User: What chemical problem does this site on the HicB-like antitoxin from Oxalobacteraceae pose for an antibody Fv?

The target sequence: MYYPLYVWKDSGSAYGATFPDLPGVNTAADEIEDLPAMAQEAVECMYDGEDSMPPASPIEHWKDSKDYQSGFWMLIDINLAQIPRKNHRTT

The starting design: VH: QVQLVQSGAEVKKPGASVKVSCKGSGYTSDNYLTHWVRQAPGQRLEWIGEIYPAIDWTKYNQKFKGRVTLTVDISASTAYMELSSLRSEDTAVYYCARNKNPGSPGGALDIWGQGTLVTVSS VL: DVVMTQSPLSLPVTPGEPASISCRSSQSLKSRALQGYFNWYLQKPGQSPQLLIYGVSNRASGVPDRFSGSGSGTDFTLKISRVEAEDVGVYYCMQGLSPTITFGQGTKVEIK

Co-folded model of the target and the binder:
Amino acid sequence: MYYPLYVWKDSGSAYGATFPDLPGVNTAADEIEDLPAMAQEAVECMYDGEDSMPPASPIEHWKDSKDYQSGFWMLIDINLAQIPRKNHRTT
Amino acid sequence: QVQLVQSGAEVKKPGASVKVSCKGSGYTSDNYLTHWVRQAPGQRLEWIGEIYPAIDWTKYNQKFKGRVTLTVDISASTAYMELSSLRSEDTAVYYCARNKNPGSPGGALDIWGQGTLVTVSS
Amino acid sequence: DVVMTQSPLSLPVTPGEPASISCRSSQSLKSRALQGYFNWYLQKPGQSPQLLIYGVSNRASGVPDRFSGSGSGTDFTLKISRVEAEDVGVYYCMQGLSPTITFGQGTKVEIK
């Protein structure tokens, strides 16, 4: 499923990125081409054992927010099959 | 200037409910993830839950699920936490907190309310 | 839940001397993306918690450069190069990686 990822880069730092549809899911990478892998890992870690994930919004849903005016967008194909789901007792 | 102002202290009896408000100012309100955290006297910070009105999202610490309800009045820029079936161990200072920016890494809570003391009399 | 374990829990300090606080997570923060979920907070006496360090090593706005954070994997450290009287309070580590945000026990720093 494709989620919009908001990406920014402060001077002298790695790329920072956040998923507006996935509250609290942030990631970073030194190179922009590493962001899809870093994003998938962050989603897997955040949603390990969760019953559900929020659905993706169209990218235009976020385009007018003042919070998202200083960077750029990527569409990231998140592999939902790789996300560990809550199942029979694992703790 | 981004600011969170909470409602005043409450004294409650066991079995009652309390609703704490958290009014934000100085920002656009619906893109922030609002967290609720409490601190019993002399104890560590304890996360209660989060609400993200932009996508109608709530998540609760399992410890409080069934007793806590988080809501937001977007037009008033005010978040609420309601805790029911109060017990003496619910006596704590309750904080709201938010990420300053969507770009803040790691869910950093850089904006905190002043706290609301809730006392459940024994 | 990810358990955050701080050491020491009480840290009496002499002003001008260095101080160091350790935090260990029960779950490894192996990648750079996951290390961004590790933060330090200071709660001064009678105040709300305030963000001190975010993403392991980044100082929050207005935080003096005597504060530094480091670490990776499961082991993280907050250092104060020269403790000042205003640095007293309880220091908390926090992780936001799991479905439940968890804090360390706190390290009470006080002047001896």

Expert: The site mixes nonpolar proline, methionine and tryptophan side chains with acidic residues and exposed backbone. A binder has to cover the greasy patches while giving partners to the polar groups it shields from water. All structures and binding effects here are computed, not measured. Numbering runs sequentially along each chain.

User: What does heavy-chain L33Y + light-chain L97Y do?

Expert: Computed binding goes down sharply from the starting design, which remains the parent sequence. Heavy-chain Leu33 in CDR-H1 rests on target Pro23, and light-chain Leu97 in CDR-L3 on target Cys45. The variant has no reliable pose. Tyrosine may be too bulky at either spot.

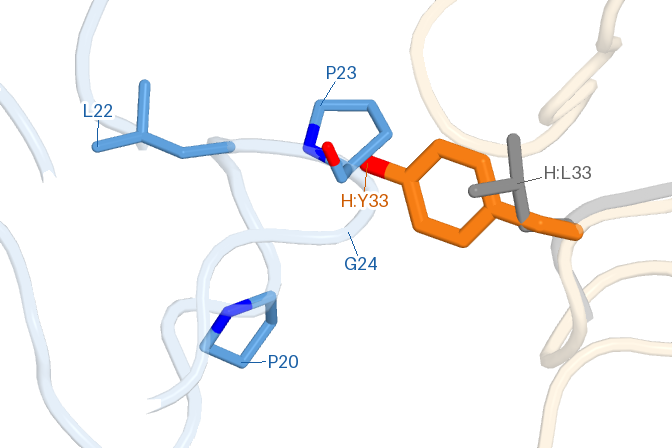
Heavy-chain L33Y is laid onto the parent pose near target Pro23 and Gly24, with the old side chain gray, the new one orange and target residues blue. Each close-up shows one of several predicted models, with close polar atoms joined by dashes; the text goes by what most predictions agree on, which may be fewer bonds.

User: And heavy-chain Y52R, in CDR-H2?

Expert: The predicted effect is strongly negative. The tyrosine lies against target Pro20 and Pro23 and hydrogen-bonds to the Pro20 backbone. The arginine variant cannot be placed confidently, but a flat aromatic ring probably suits these prolines better than a flexible, charged chain.

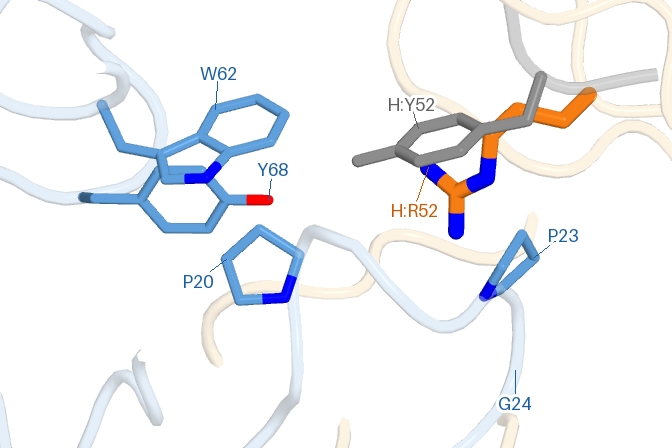
Heavy-chain Y52R is shown with target Pro20, Pro23 and Trp62.

User: How about light-chain Y37L, in CDR-L1?

Expert: It is expected to be a weaker binder. The tyrosine hydrogen-bonds to the backbone of target Asn26 and leans on target Met46. The new contacts are uncertain, though leucine's lack of a hydroxyl is a plausible cause.

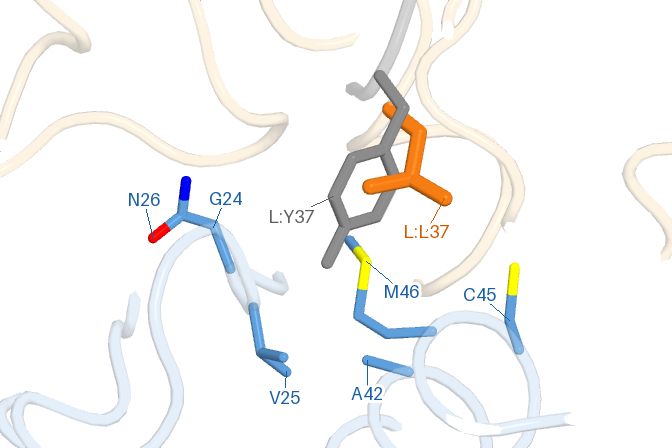
Light-chain Y37L is shown with target Gly24, Asn26 and Met46.

User: What about light-chain S31D + R32M, in the same loop?

Expert: Computed binding goes down. The serine hydrogen-bonds to target Glu41, and the arginine forms a salt bridge with target Asp30. No dependable pose emerges, but adding an acid and removing a positive charge probably suits this acidic patch poorly.

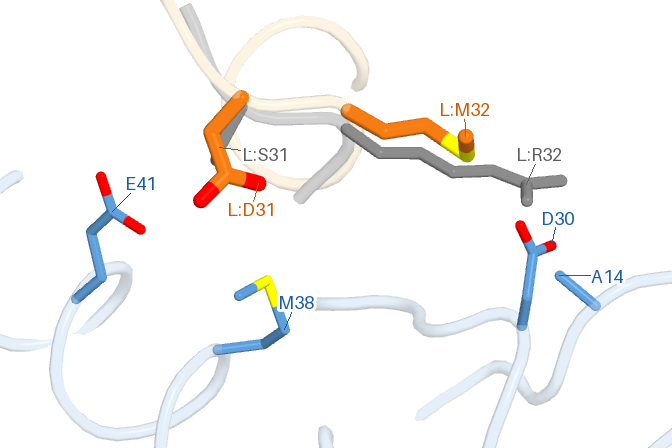
Light-chain S31D + R32M is shown with target Asp30, Met38 and Glu41.

User: What happens with heavy-chain S104R + P105L + light-chain P99S?

Expert: The predicted effect is positive, and this becomes the parent sequence. In CDR-H3, Ser104 used its backbone to hydrogen-bond to target Asn26. Arg104 instead lies against target Trp8 and forms a salt bridge with target Asp10, a natural pairing for a long cationic side chain. Heavy-chain Leu105 loses the proline's faint contact with target Asn26, while light-chain position 99 grazes target Glu50 either way. Arginine is the likeliest contributor, although the trial does not isolate it.

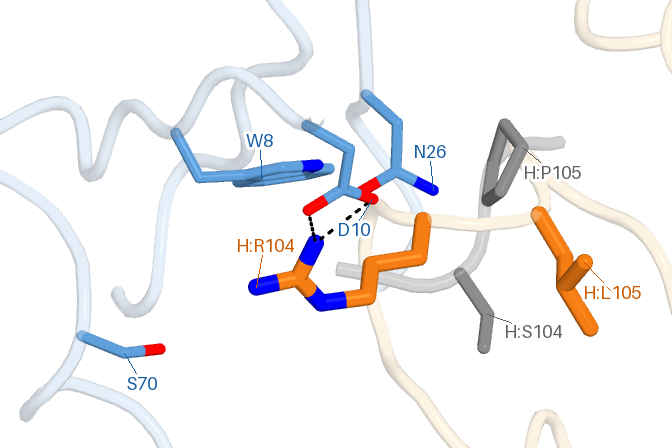
Heavy-chain S104R + P105L is shown with target Trp8, Asp10 and Asn26.

User: And heavy-chain N101Q + light-chain G36R?

Expert: This is expected to be a much weaker binder. Neither original residue, in CDR-H3 and CDR-L1 respectively, holds a steady target contact, and the variant's placement is unresolved. The contacts do not explain the loss.

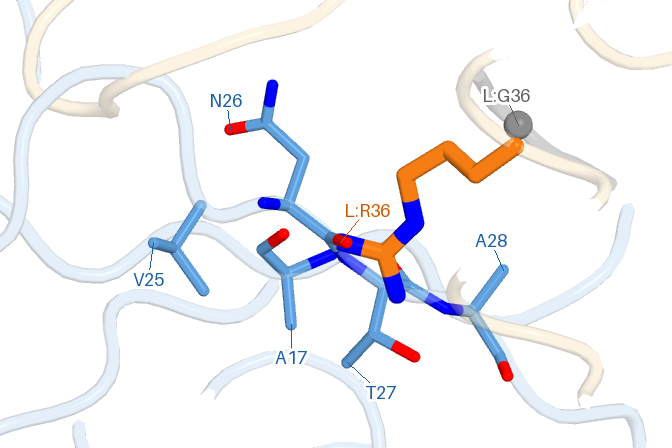
Light-chain G36R is laid onto the parent pose near target Asn26, Thr27 and Ala28.

User: How does heavy-chain E50R + A54G + G106S fare?

Expert: Computed binding falls steeply. Heavy-chain Glu50 brushes target Pro23, Ala54 sits against target Trp62, and the Gly106 backbone hydrogen-bonds to target Asn26. Without a trustworthy new pose, charge reversal, a lost methyl group and crowding in CDR-H3 all remain possible causes.

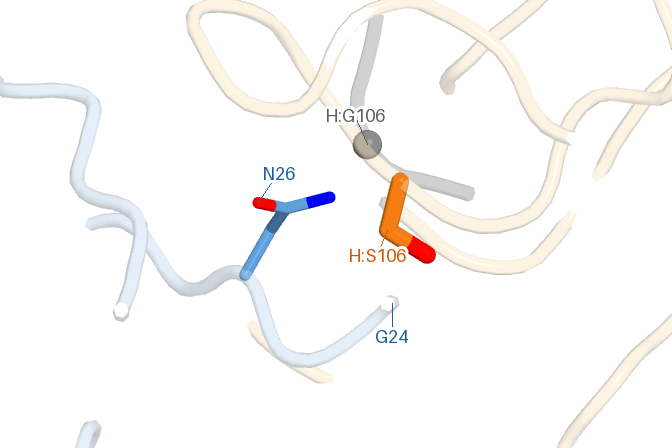
Heavy-chain G106S is shown with target Gly24 and Asn26.

User: What about heavy-chain P102F + light-chain K30R + S99P?

Expert: Computed binding is about unchanged, so the parent sequence stays. In CDR-H3, Pro102 only skims target Thr18 and Asn26, whereas Phe102 presses against target Tyr6, Asp67 and Tyr68. Heavy-chain Asn31 also gains packing against target Asp67. Light-chain position 30 remains unengaged, and position 99 marginal. Added contact brings no net predicted gain here.

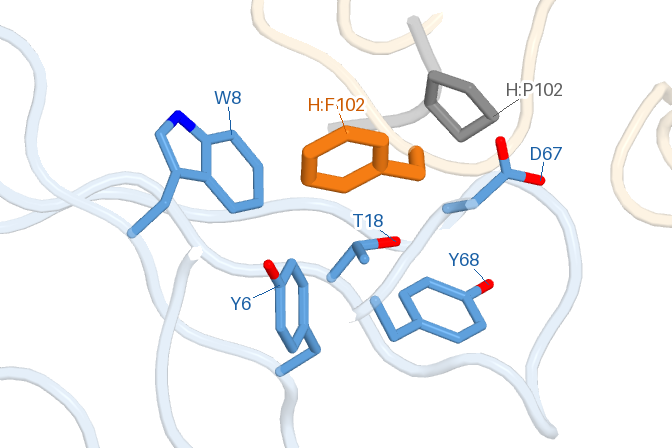
Heavy-chain P102F is shown with target Tyr6, Asp67 and Tyr68.

User: And light-chain G36R + L97F?

Expert: It is expected to be a stronger binder, and both edits carry forward. Where glycine had no lasting contact, Arg36 hydrogen-bonds to target Asn26 and runs along target Thr27 and Ala28. Phe97 trades leucine's packing against target Cys45 for a light touch on Cys45 and Met46. Heavy-chain Asn31 gains a backbone hydrogen bond to target Asp67.

The arginine's reach plausibly helps, though it is not tested alone. Its earlier pairing with heavy-chain N101Q fares much worse, so the accompanying edit seems to matter.

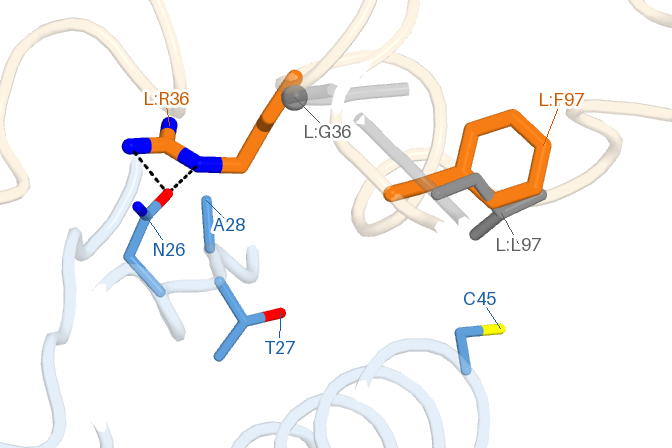
Light-chain G36R + L97F is shown with target Asn26, Thr27, Ala28 and Cys45.

User: What does heavy-chain S29F + L33M do in CDR-H1?

Expert: The predicted effect is strongly negative. Ser29 hydrogen-bonds to target Asp67, and Leu33 covers target Pro23. The variant's arrangement is uncertain, but phenylalanine has no hydroxyl to offer, and methionine may fit the proline less snugly.

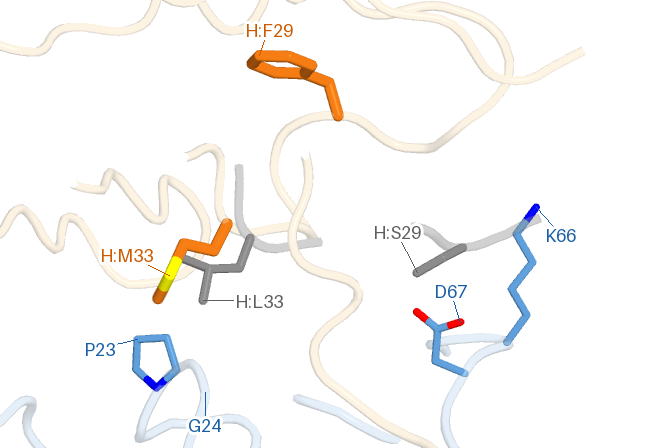
Heavy-chain S29F + L33M is shown with target Pro23 and Asp67.

User: And nearby, heavy-chain T28D?

Expert: Computed binding drops a long way. The threonine only grazes target Lys66 and Asp67, and the variant finds no convincing pose. Repulsion from Asp67 is possible, but such slight contacts hardly explain so large a loss.

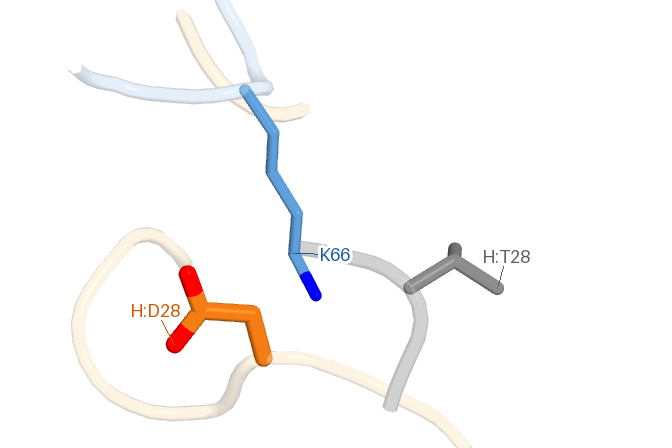
Heavy-chain T28D is laid onto the parent pose beside target Lys66.

User: How about heavy-chain S29N + G106H?

Expert: A much weaker binder is expected. Position 29 loses its hydrogen bond to target Asp67, and position 106 its backbone hydrogen bond to target Asn26, leaving only glancing contacts. Heavy-chain Asn31 also loses its bond to target Ser65 and its backbone bond to target Asp67. New packing between heavy-chain Trp57 and target Met53 apparently cannot compensate. The larger side chains may disturb closely spaced polar contacts.

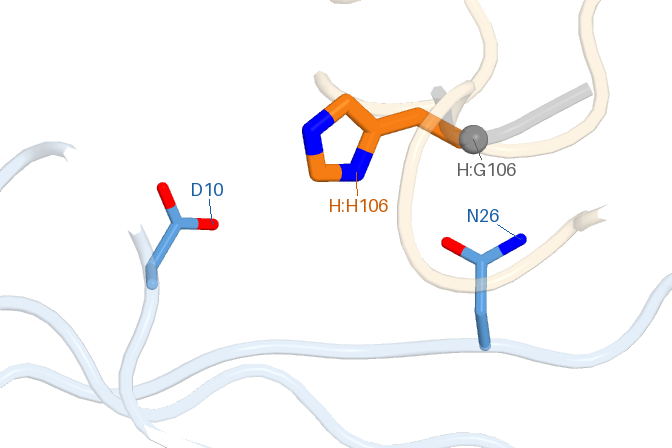
Heavy-chain G106H is shown with target Asp10 and Asn26.

User: What comes of heavy-chain S29M + light-chain S31D + F97L?

Expert: The predicted effect is large and negative. The edits remove serines that hydrogen-bond to target Asp67 and Glu41, respectively, and a ring lightly touching target Cys45 and Met46. The new contacts cannot be read reliably. Every trial replacing either serine so far loses predicted binding, hinting that hydroxyls suit these acids, though other edits always accompany them.

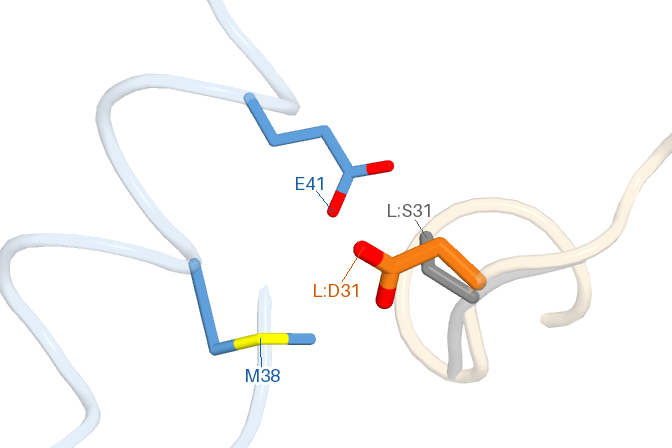
Light-chain S31D is laid onto the parent pose near target Met38 and Glu41.

User: And heavy-chain R104P + G106P + light-chain R36M?

Expert: Computed binding goes far down. Heavy-chain Pro104 gives up target Trp8 and Asp10. Pro106 meets target Asn26 without the backbone hydrogen bond, perhaps because proline lacks an amide hydrogen and restricts the loop. Light-chain Met36 retains only target Ala28, and heavy-chain Asn31 loses its backbone bond to target Asp67. Any of these losses could contribute.

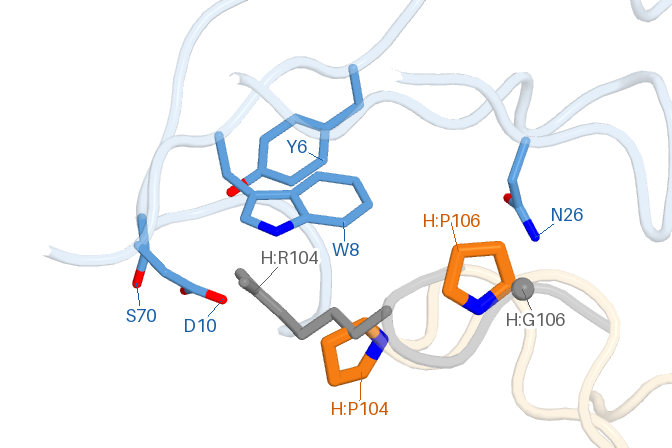
Heavy-chain R104P + G106P is shown with target Trp8, Asp10 and Asn26.

User: What does light-chain S99K do in CDR-L3?

Expert: It is expected to be a weaker binder. In the current parent sequence, the serine both touches and hydrogen-bonds to target Glu50. Lysine keeps the touch but forms neither that bond nor a salt bridge, and heavy-chain Asn31 again loses its backbone bond to target Asp67. Fit seems to matter more here than opposite charge.

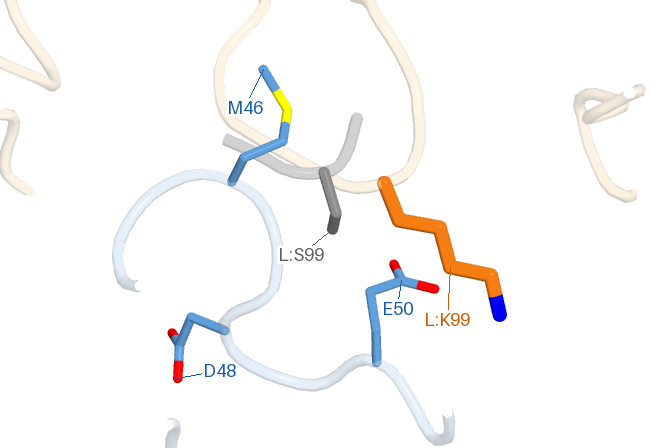
Light-chain S99K is shown with target Met46, Asp48 and Glu50.

User: How about heavy-chain E50G + light-chain S98T?

Expert: The predicted effect is heavily negative. Heavy-chain Glu50 just reaches target Pro23, and light-chain Ser98 skims target Cys45 and Met46. With no firm pose for the variant, these contacts leave the loss unexplained. The glutamate might support the binder's own loops.

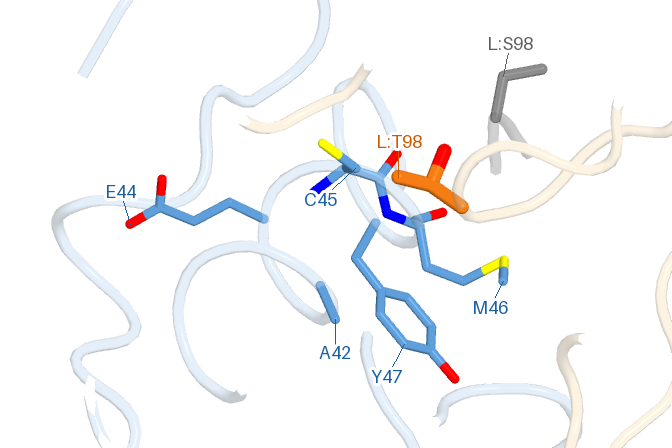
Light-chain S98T is laid onto the parent pose near target Cys45 and Met46.

User: And heavy-chain Y27W, in CDR-H1?

Expert: Computed binding goes up, and the edit joins the parent sequence. Tyrosine brushes target Lys66, while tryptophan has no persistent target contact, so direct contacts do not explain the gain. The larger ring may help settle the loop.

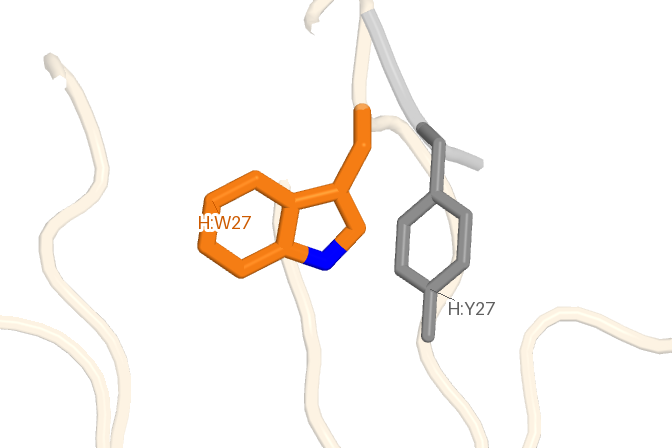
Heavy-chain Y27W is shown with no target residue close enough to draw.

User: What about heavy-chain I55R + D56E + N101Q?

Expert: The predicted effect is negative, so the edits are dropped. In CDR-H2, Ile55 nestles against target Pro23, Pro54 and Trp62. Arginine keeps Trp62, forms a salt bridge with target Asp21 and hydrogen-bonds to the backbone of target Pro55, but loses the Pro23 and Pro54 contacts. Heavy-chain positions 56 and 101 remain unengaged. The new polar bonds may not repay the lost nonpolar packing, although N101Q also appears in an earlier loss.

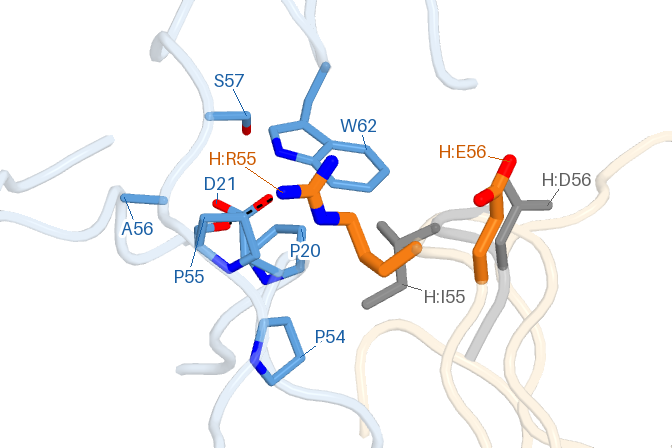
Heavy-chain I55R + D56E is shown with target Asp21, Pro54, Pro55 and Trp62.

User: Which design comes out best overall?

Expert: It carries heavy-chain Y27W + S104R + P105L and light-chain G36R + L97F + P99S. It is expected to be a much stronger binder than the starting design, and its interface is confidently predicted.

The final sequence: VH: QVQLVQSGAEVKKPGASVKVSCKGSGWTSDNYLTHWVRQAPGQRLEWIGEIYPAIDWTKYNQKFKGRVTLTVDISASTAYMELSSLRSEDTAVYYCARNKNPGRLGGALDIWGQGTLVTVSS VL: DVVMTQSPLSLPVTPGEPASISCRSSQSLKSRALQRYFNWYLQKPGQSPQLLIYGVSNRASGVPDRFSGSGSGTDFTLKISRVEAEDVGVYYCMQGFSSTITFGQGTKVEIK

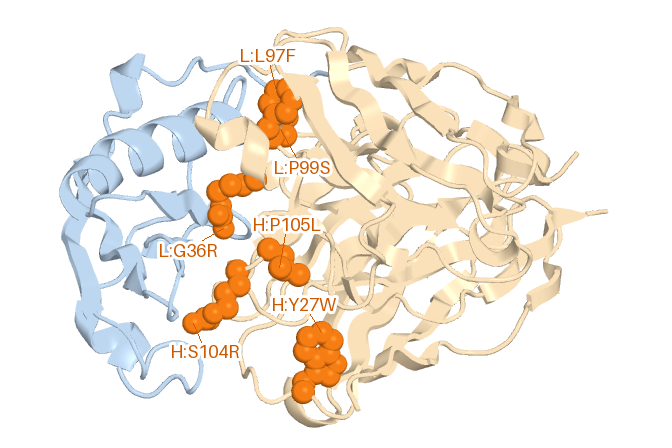
The final complex shows the target in pale blue and the binder in pale orange, with side chains that differ from the start as orange spheres.

User: So what does this target want from a binder?

Expert: The predictions favor nonpolar and aromatic cover over target Pro23, Pro54 and Trp62, supplied by heavy-chain Leu33, Tyr52, Ala54, Ile55 and Trp57. Single edits support tyrosine at heavy-chain 52 and light-chain 37, where it both packs and hydrogen-bonds to target backbone.

Combined edits suggest arginine at heavy-chain 104, for target Trp8 and Asp10, and at light-chain 36, for target Asn26 through Ala28. They also suggest keeping heavy-chain Gly106 beside target Asn26. Small polar residues are favored opposite the other acids: heavy-chain Ser29 and Asn31 at target Asp67, light-chain Ser31 at target Glu41, and light-chain Ser99 at target Glu50. Heavy-chain Trp27 appears to help indirectly.

The predictions disfavor aspartate at heavy-chain 28, lysine at light-chain 99 and arginine over the proline patch. With less certainty, they also argue against replacing heavy-chain Glu50, adding an acid at light-chain 31, or enlarging heavy-chain Ser29 or Gly106.